# Exploring an antibody interface with acylphosphatase

The target is acylphosphatase from Chloroflexota: MTKSQLEKRLHATVEGQVQGVGFRYFVLEAAQALNLVGWVRNTYRGEVELVAEGAQEQLDRLLRLVQRGPSMSYVANVRVSWEEPTGDYDRFQVVASL

The starting antibody Fv (heavy chain H: and light chain L:, each numbered sequentially; target residues carry no prefix): VH: QVQLQESGPGLVKPSETLSLTCTVSGGSISGSAYNYGWIRQPPGKGLEWIGSIEDDESTNYNPSLKSRVTISVDTSKNQFSLKMNSMTAADTAVYYCARVDFEVRLRGDGLLYKPRHYWGQGTLVTVSS VL: QSALTQPPSVSGAPGQRVAISCTGSSANIGILGNVHWYQQLPRTAPKLLIYGNSNRPSGVPDRFSGSQSGTSASLVITGLQPEDEADYFCQSFDLSSKVKVFGTGTKVTVL

Modelled complex:
């Protein structure tokens, strides 16, 4: 995806029963299917954190999927920040925990 | 098919450290969507979650046990393990290792999400003086 | 403290319906969704029976069903069979303690 096609950047932190339930890979599959770029990771606080860049409509769809989560997860809260896209990503990846 | 087998001592003295290993066969312990954990069951009682470790080595532990539990993975041996310090008679239980993996795929406009659970047969650990 | 309460036992004759309650709190079951059920046959490891309140894994007969309402969940077995005699445990996530919690367990006896 070229930088000229990017519209927005979603930064989200997901709280609840979200580690050990396949959440990162749920996000990966969703983001790839929606043609979004960025990353997802576990945090040492027991959260799942993600950044996605792309078209606003597809980011909205990703956020709705994240708010529901996979069926063995429990999403208690999603903290969301909408930011200007950086253009720094060429794919969506699961990255190391922080 | 993936199978799990616990190994380790069946008898531990009070105050000593329990060390259990779970060997995975019929599949690789390495992978992008796995969660390995330990659960115990005192004789005639219910299940208690001890903790888990994921592919990125993120660990989650039962807060009541956290101070004395370590879970680790050895990918070269296709094993994961439990160490539990300061054992007491209250720790006597059948110890199970478990794996959860997740099949996630795009299907039409939705995501298909299928968890798979694998349990070892369990190993009795008795804490006795 | 145990987070999820189940009756110690229920019983039924072959072909009958039994229901197992699982009662929690607003910190676990009461936040909608995500009760799992396990079947433990005698001298065996538990097996996932129901996940996410009502989903059946492959190989689980449709006579097993789950539901959740408020701070409680229920597992229903219709057409009770002798092989259903087992211990059944519910499981949820307790948000306040951030721990997976199991129910106290229910022995199902087939008369």
């Amino acid at each position: 995806m070229t930088k000229s096609q990017l519209e927005k950047r979603l930064h989200a932190t997901v709280e609840g029963q979200v580690q050990g339930v396949g959440f990162r890979y749920f996000v990966l599959e969703a983001a790839q299917a929606l043609n979004l770029v960025g990353w997802v990771r576990n945090t040492y606080r027991g959260e799942v954190e993600l950044v996605a860049e792309g078209a606003q409509e597809q980011l909205d769809r990703l956020l709705r999927l994240v708010q529901r989560g996979p069926s063995m997860s429990y999403v208690a809260n999603v903290r969301v920040s909408w930011e200007e896209p950086t253009g720094d990503y060429d794919r969506f990846q699961v990255v190391a925990s922080l | 098919q993936v199978q799990l087998q616990e190994s380790g001592p069946g008898l531990v003295k009070p105050s000593e450290t329990l060390s259990l290993t779970c060997t995975v066969s019929g599949g690789s312990i390495s992978g992008s969507a796995y969660n390995y954990g330990w659960i115990r069951q005192p004789p005639g009682k219910g299940l208690e979650w001890i903790g888990s470790i994921e592919d990125d080595e993120s660990t989650n532990y039962n807060p009541s046990l956290k101070s004395r539990v370590t879970i680790s993975v050895d990918t070269s041996k296709n094993q994961f393990s439990l160490k539990m310090n300061s054992m007491t008679a209250a720790d006597t239980a059948v110890y199970y290792c478990a794996r959860v993996d997740f099949e996630v795929r795009l299907r039409g406009d939705g995501l298909l999400y299928k968890p798979r659970h694998y349990w070892g047969q369990g190993t009795l650990v008795t804490v006795s003086s | 403290q145990s987070a999820l309460t189940q009756p110690p036992s229920v019983s039924g004759a072959p072909g009958q319906r039994v229901a197992i309650s699982c009662t929690g709190s607003s910190a676990n079951i009461g936040i909608l969704g995500n009760v799992h059920w396990y079947q433990q046959l005698p001298r065996t490891a538990p097996k996932l029976l129901i996940y996410g309140n009502s989903n059946r894994p492959s190989g689980v007969p449709d006579r097993f069903s789950g539901s959740q309402s408020g701070t409680s969940a229920s597992l229903v077995i219709t057409g009770l069979q002798p092989e259903d005699e087992a211990d059944y445990f519910c499981q949820s996530f307790d948000l306040s303690s951030k721990v997976k919690v199991f129910g106290t367990g229910t022995k199902v006896t087939v008369l």

All structures here are computed, and each outcome is a prediction from the modelled interface rather than a measurement.

## 1. What does H:Asp55→Gly + H:Asp56→Asn do?

Prediction: The modelled interface deteriorates. Both CDR-H2 aspartates form salt bridges with the target's Arg24, while H:Asp55 also hydrogen-bonds to Tyr25 and H:Asp56 to Asn42. The glycine only grazes Arg24, and the asparagine finds no steady partner. Removing two negative charges beside an arginine probably explains the loss, and the starting sequence remains the working design.

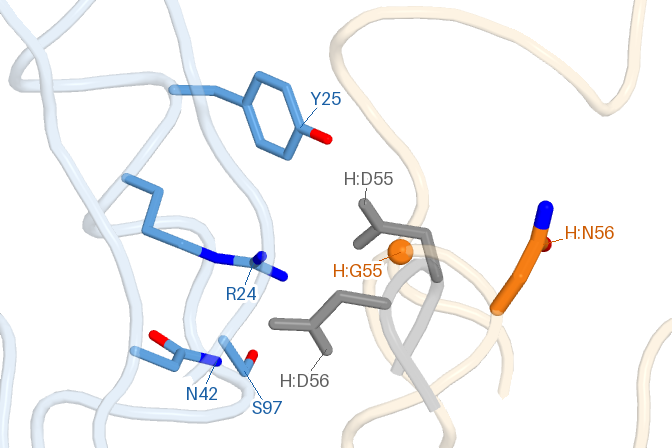
H:Asp55→Gly + H:Asp56→Asn near Arg24, Tyr25 and Asn42, with old side chains gray, new ones orange and target residues blue. Dashes in these pictures mark polar contacts in a single prediction; the text counts only contacts that most of the models share.

## 2. How does H:Ala33→Asn + L:Gly52→Tyr fare?

Prediction: Predicted affinity falls. In CDR-H1, the asparagine rests against Tyr25 as the alanine does. The CDR-L2 tyrosine makes fuller contact with Ser71 than glycine manages, but neighbouring L:Tyr51 loses Met72. Crowding is possible, though the contacts offer no clear explanation. Neither substitution is kept.

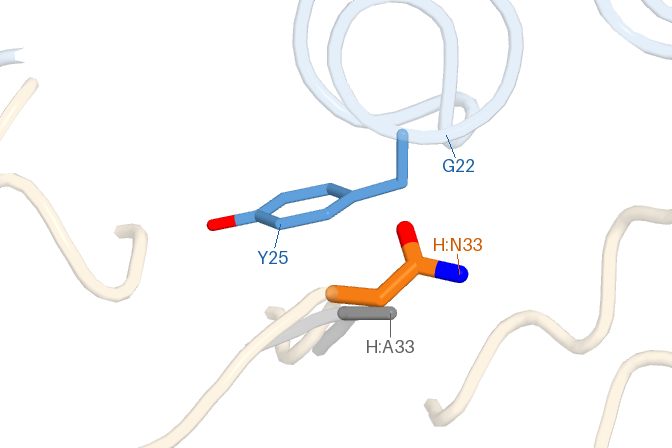
H:Ala33→Asn beside Gly22 and Tyr25.

## 3. What happens with H:Tyr113→Asp + H:Pro115→Thr?

Prediction: The modelled interface holds about level. In CDR-H3, H:Tyr113 hydrogen-bonds to the Val21 backbone and lies across Pro70, Ser71 and Met72. Aspartate gives up Val21 and Met72 but bonds to both the backbone and side chain of Ser71, while threonine preserves the proline's contact with Met72. The new bonds may offset the losses. The working design is unchanged.

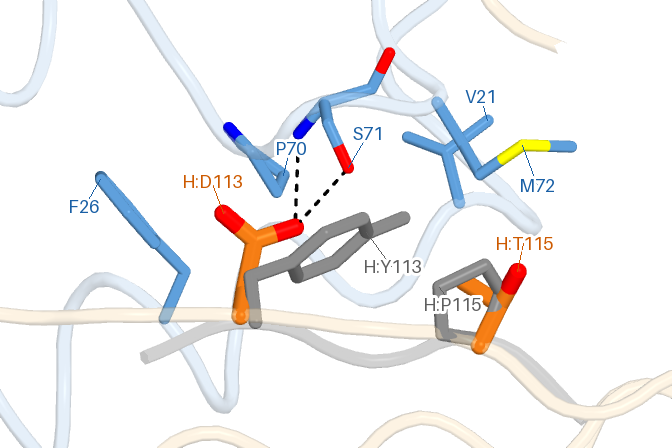
H:Tyr113→Asp + H:Pro115→Thr with Val21, Pro70, Ser71 and Met72.

## 4. Where does H:Ala33→Val + L:Asn34→Thr lead?

Prediction: To a fall in predicted affinity. Valine adds Arg24 and Val94 to the alanine's contact with Tyr25, but H:Asp55 loses its hold on that ring. In CDR-L1, L:Asn34 hydrogen-bonds to Gln17 and the backbone of Met72 and Ser73. The shorter threonine makes none of these bonds, which may outweigh the added packing. The pair is dropped.

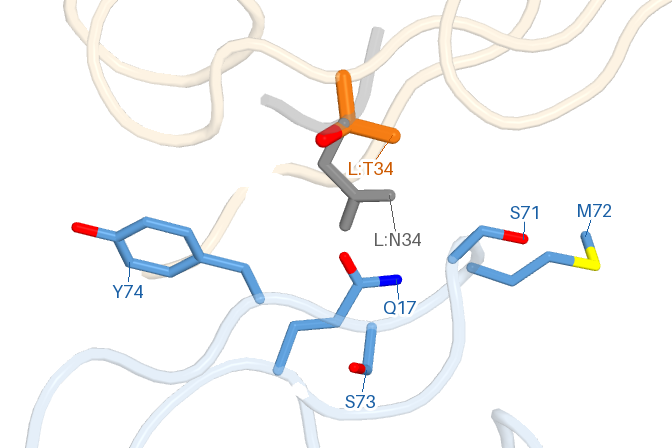
L:Asn34→Thr near Gln17, Met72 and Ser73.

## 5. What is the effect of H:Ser58→Thr + L:Phe93→Tyr?

Prediction: The modelled interface improves. In CDR-H2, threonine retains the serine's hydrogen bond to Asn42 and, with its extra methyl group, also nestles against that residue. The CDR-L3 tyrosine meets Gln17 just as phenylalanine does, and H:Asn35 gains a bond to the Gly20 backbone. These modest additions seem to refine the existing fit, and both substitutions enter the working design.

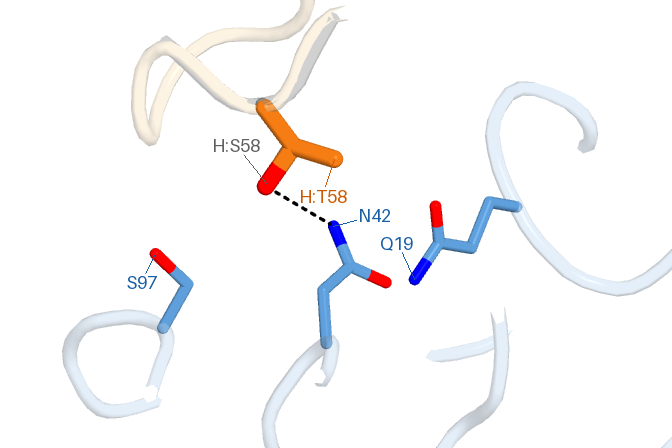
H:Ser58→Thr beside Gln19 and Asn42.

## 6. What follows from H:Glu54→Leu + H:Tyr113→Phe?

Prediction: Predicted affinity falls sharply. H:Glu54 in CDR-H2 forms a salt bridge with Arg24 and hydrogen bonds with Asn42 and the Gly20 backbone, whereas leucine merely leans on Gly20. Phenylalanine still touches Pro70 and Met72, but has no hydroxyl to offer the Val21 backbone. Losing polar anchors at two sites is the likely cause, and both originals stay.

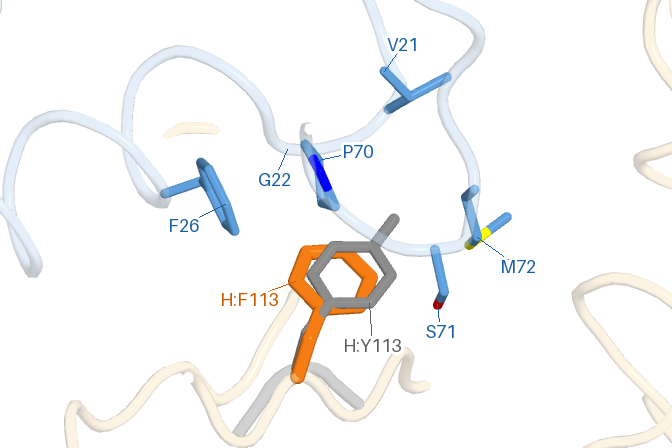
H:Tyr113→Phe with Val21, Pro70, Ser71 and Met72.

## 7. How does the interface respond to H:Leu106→Arg + L:Asn55→Glu?

Prediction: It deteriorates badly in the model. H:Leu106 in CDR-H3 sits against Ala33 on a target helix and bonds to Glu29 through its backbone. Arginine hardly reaches Ala33 and forms no salt bridge with Glu29. In CDR-L2, glutamate loses the asparagine's faint contact with Ser71. A charged side chain may be a poor match for the small, nonpolar Ala33, though either substitution could be responsible. Both are discarded.

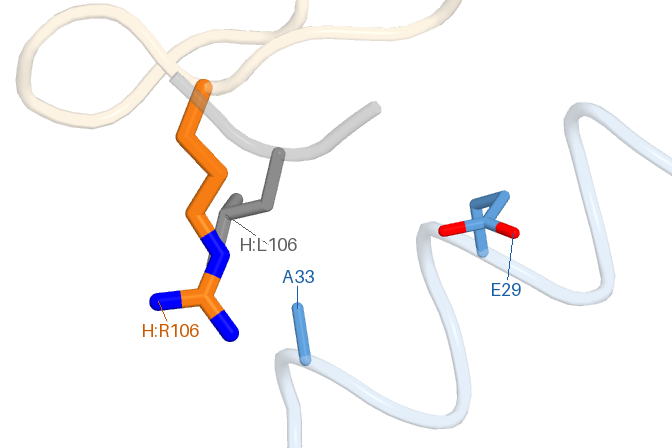
H:Leu106→Arg near Glu29 and Ala33.

## 8. What comes of H:Val100→Thr + H:Leu106→Phe?

Prediction: Predicted affinity rises. Phenylalanine keeps the contact with Ala33, although the backbone bond to Glu29 disappears, as does the bond from H:Asn35 to Gly20. Position H:100, also in CDR-H3, has no steady target contact with either residue. The ring might cover the helix better, or threonine might influence the loop's shape, but the contacts do not explain the gain. Both are carried forward.

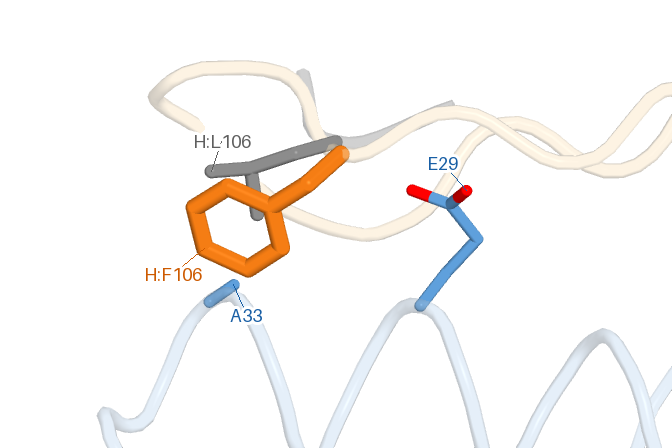
H:Leu106→Phe near Glu29 and Ala33.

## 9. How does H:Phe102→Met + H:Tyr113→Ile turn out?

Prediction: The modelled interface deteriorates substantially. H:Phe102 in CDR-H3 lies over Gly20, Val21 and Gly22, where the glycines leave backbone accessible to a flat ring. Methionine leaves this patch and only brushes Pro70. Isoleucine touches Phe26, abandoning the tyrosine's bond to Val21 and its contacts from Pro70 to Met72. Two target loops lose cover together, a plausible reason for so large a drop. The working design keeps both rings.

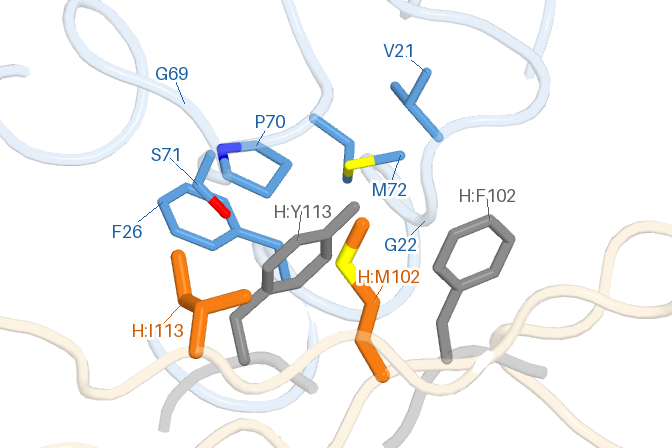
H:Phe102→Met + H:Tyr113→Ile with Val21, Gly22, Phe26, Pro70 and Met72.

## 10. What does H:Ser32→Val + H:Phe102→Leu change?

Prediction: There is a steep fall in predicted affinity. The CDR-H1 serine rests on Tyr25, which valine scarcely meets. Leucine makes only glancing contact with Gly22, Tyr25 and Phe26. Like methionine, it fails to cover the glycine-rich loop, suggesting that H:102 needs the ring's shape as well as its hydrophobicity. Neither substitution is adopted.

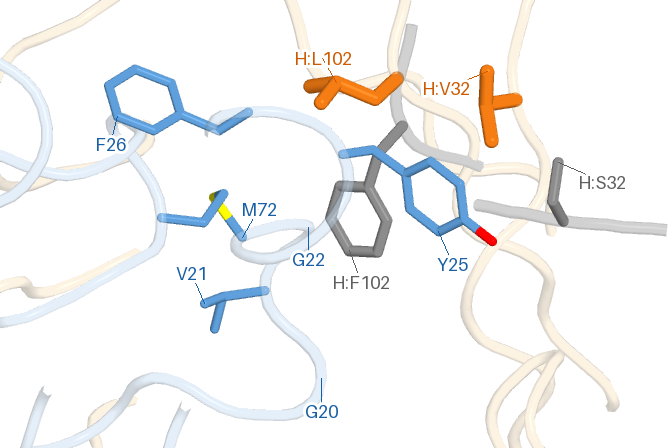
H:Phe102→Leu + H:Ser32→Val with Gly20, Val21, Gly22 and Tyr25.

## 11. What results from H:Glu54→Ala + L:Leu32→Tyr?

Prediction: The modelled interface deteriorates. Alanine is too short and nonpolar to reproduce the glutamate's bonds to Gly20, Arg24 and Asn42. In CDR-L1, tyrosine keeps the leucine's contact with Tyr74 and adds a hydrogen bond to the Met72 backbone. That addition apparently cannot make up for the missing acid, so the pair is set aside.

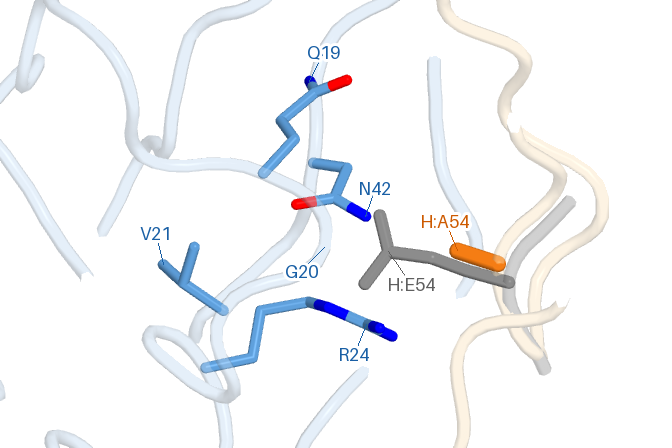
H:Glu54→Ala near Gly20, Arg24 and Asn42.

## 12. How does L:Ile31→Phe + L:His36→Leu play out?

Prediction: Predicted affinity falls a long way. Phenylalanine still contacts Tyr74, but the backbone hydrogen bond that L:Ile31 makes to it is gone. Leucine largely loses the histidine's contact with Met72, and L:Asn34 no longer bonds to the Ser73 backbone. Together, the changes may unsettle CDR-L1 along this stretch of the target. The working design stands.

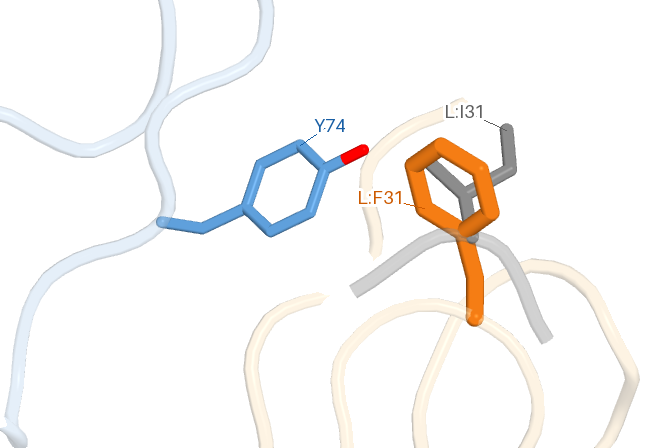
L:Ile31→Phe beside Tyr74.

## 13. What happens under H:Arg105→Leu + H:Phe106→Met?

Prediction: The modelled interface deteriorates markedly. In CDR-H3, leucine loses the arginine's slight contact with Glu29, methionine still meets Ala33, and H:Val104 comes away from Tyr25. These shifts look small for such a drop. Losing a positive charge near Glu29, or a rigid ring at Ala33, could contribute. Both substitutions are left behind.

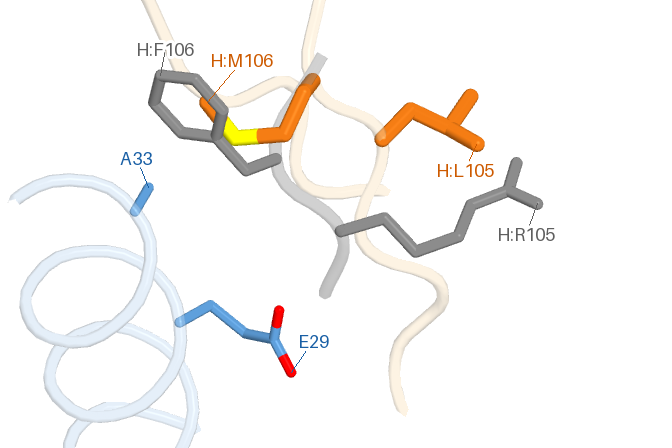
H:Phe106→Met + H:Arg105→Leu near Glu29 and Ala33.

## 14. What is the outcome of H:Tyr113→Arg + L:Leu32→Arg?

Prediction: Predicted affinity falls. Arginine at H:113 makes no steady target contact, giving up Val21 and the Pro70 to Met72 stretch, while arginine at L:32 maintains contact with Tyr74. Elsewhere, L:Asn34 trades a bond to Ser71 for one to Gln17, and L:Leu95 picks up Ala76. The vacated tyrosine site seems the likelier cost, and neither arginine is retained.

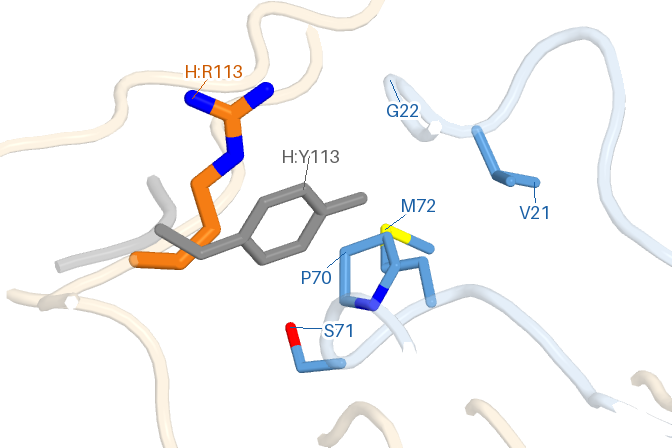
H:Tyr113→Arg with Val21, Pro70, Ser71 and Met72.

## 15. What does L:Ile31→Gly + L:Val99→Asn bring?

Prediction: The modelled interface improves. Glycine gives up the backbone bond to Tyr74 and most of the isoleucine's contact with it, while L:99 in CDR-L3 has no steady target contact before or after. However, L:Tyr93 now reaches Tyr74, L:Leu95 meets Ala76, and L:Asn34 settles against Ser71. Removing bulk may let these neighbours move closer, although the effects of the two substitutions cannot be separated. Both join the working design.

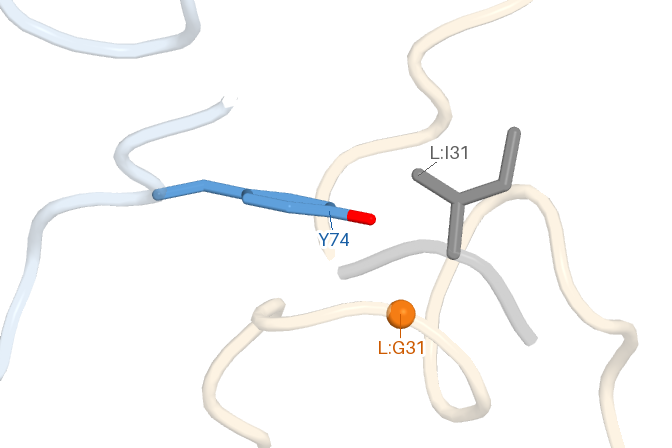
L:Ile31→Gly beside Tyr74.

## What this target wants from a binder

The best design combines H:Ser58→Thr + H:Val100→Thr + H:Leu106→Phe + L:Ile31→Gly + L:Phe93→Tyr + L:Val99→Asn. Its predicted affinity is far above that of the start, and its interface is modelled with confidence.

Its sequence: VH: QVQLQESGPGLVKPSETLSLTCTVSGGSISGSAYNYGWIRQPPGKGLEWIGSIEDDETTNYNPSLKSRVTISVDTSKNQFSLKMNSMTAADTAVYYCARTDFEVRFRGDGLLYKPRHYWGQGTLVTVSS VL: QSALTQPPSVSGAPGQRVAISCTGSSANIGGLGNVHWYQQLPRTAPKLLIYGNSNRPSGVPDRFSGSQSGTSASLVITGLQPEDEADYFCQSYDLSSKNKVFGTGTKVTVL

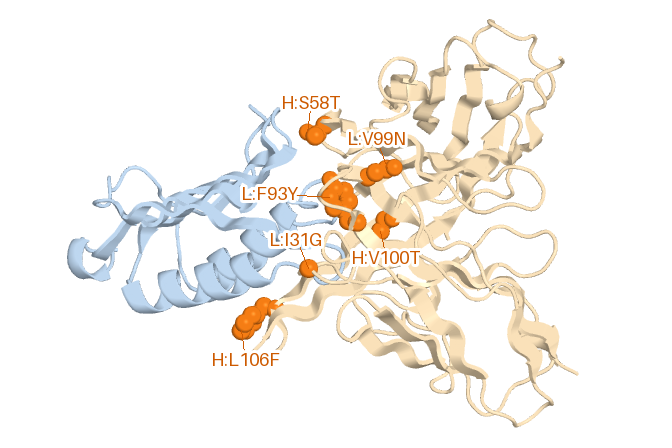
The final complex, with the target pale blue, the binder pale orange and side chains that differ from the start shown as orange spheres.

Because every trial changes two residues, preferences at single positions are inferences. Around Arg24 and Asn42, the predictions favor acidic side chains at H:54, H:55 and H:56. They favor a flat ring at H:102 over Gly20 to Gly22, and a tyrosine at H:113 linking the Val21 backbone to the Pro70 to Met72 loop. Aspartate is tolerated at H:113 alongside H:Thr115, perhaps because it finds hydrogen bonds of its own.

Along the target helix, the favored arrangement has small H:Ser32 and H:Ala33 at Tyr25, nonpolar H:Val104 and H:Leu111 at Phe26, and H:Phe106 at Ala33, with H:Arg105 retained. In the light chain, L:Asn34 supplies hydrogen bonds to the target backbone and L:His36 meets Met72, while L:Gly31 appears to leave room for L:Leu32, L:Tyr93 and L:Leu95 around Tyr74.

The predictions argue against neutralizing the CDR-H2 acids, replacing the H:102 ring with an aliphatic side chain, putting arginine at H:106 or H:113, or adding bulk at the expense of established hydrogen bonds.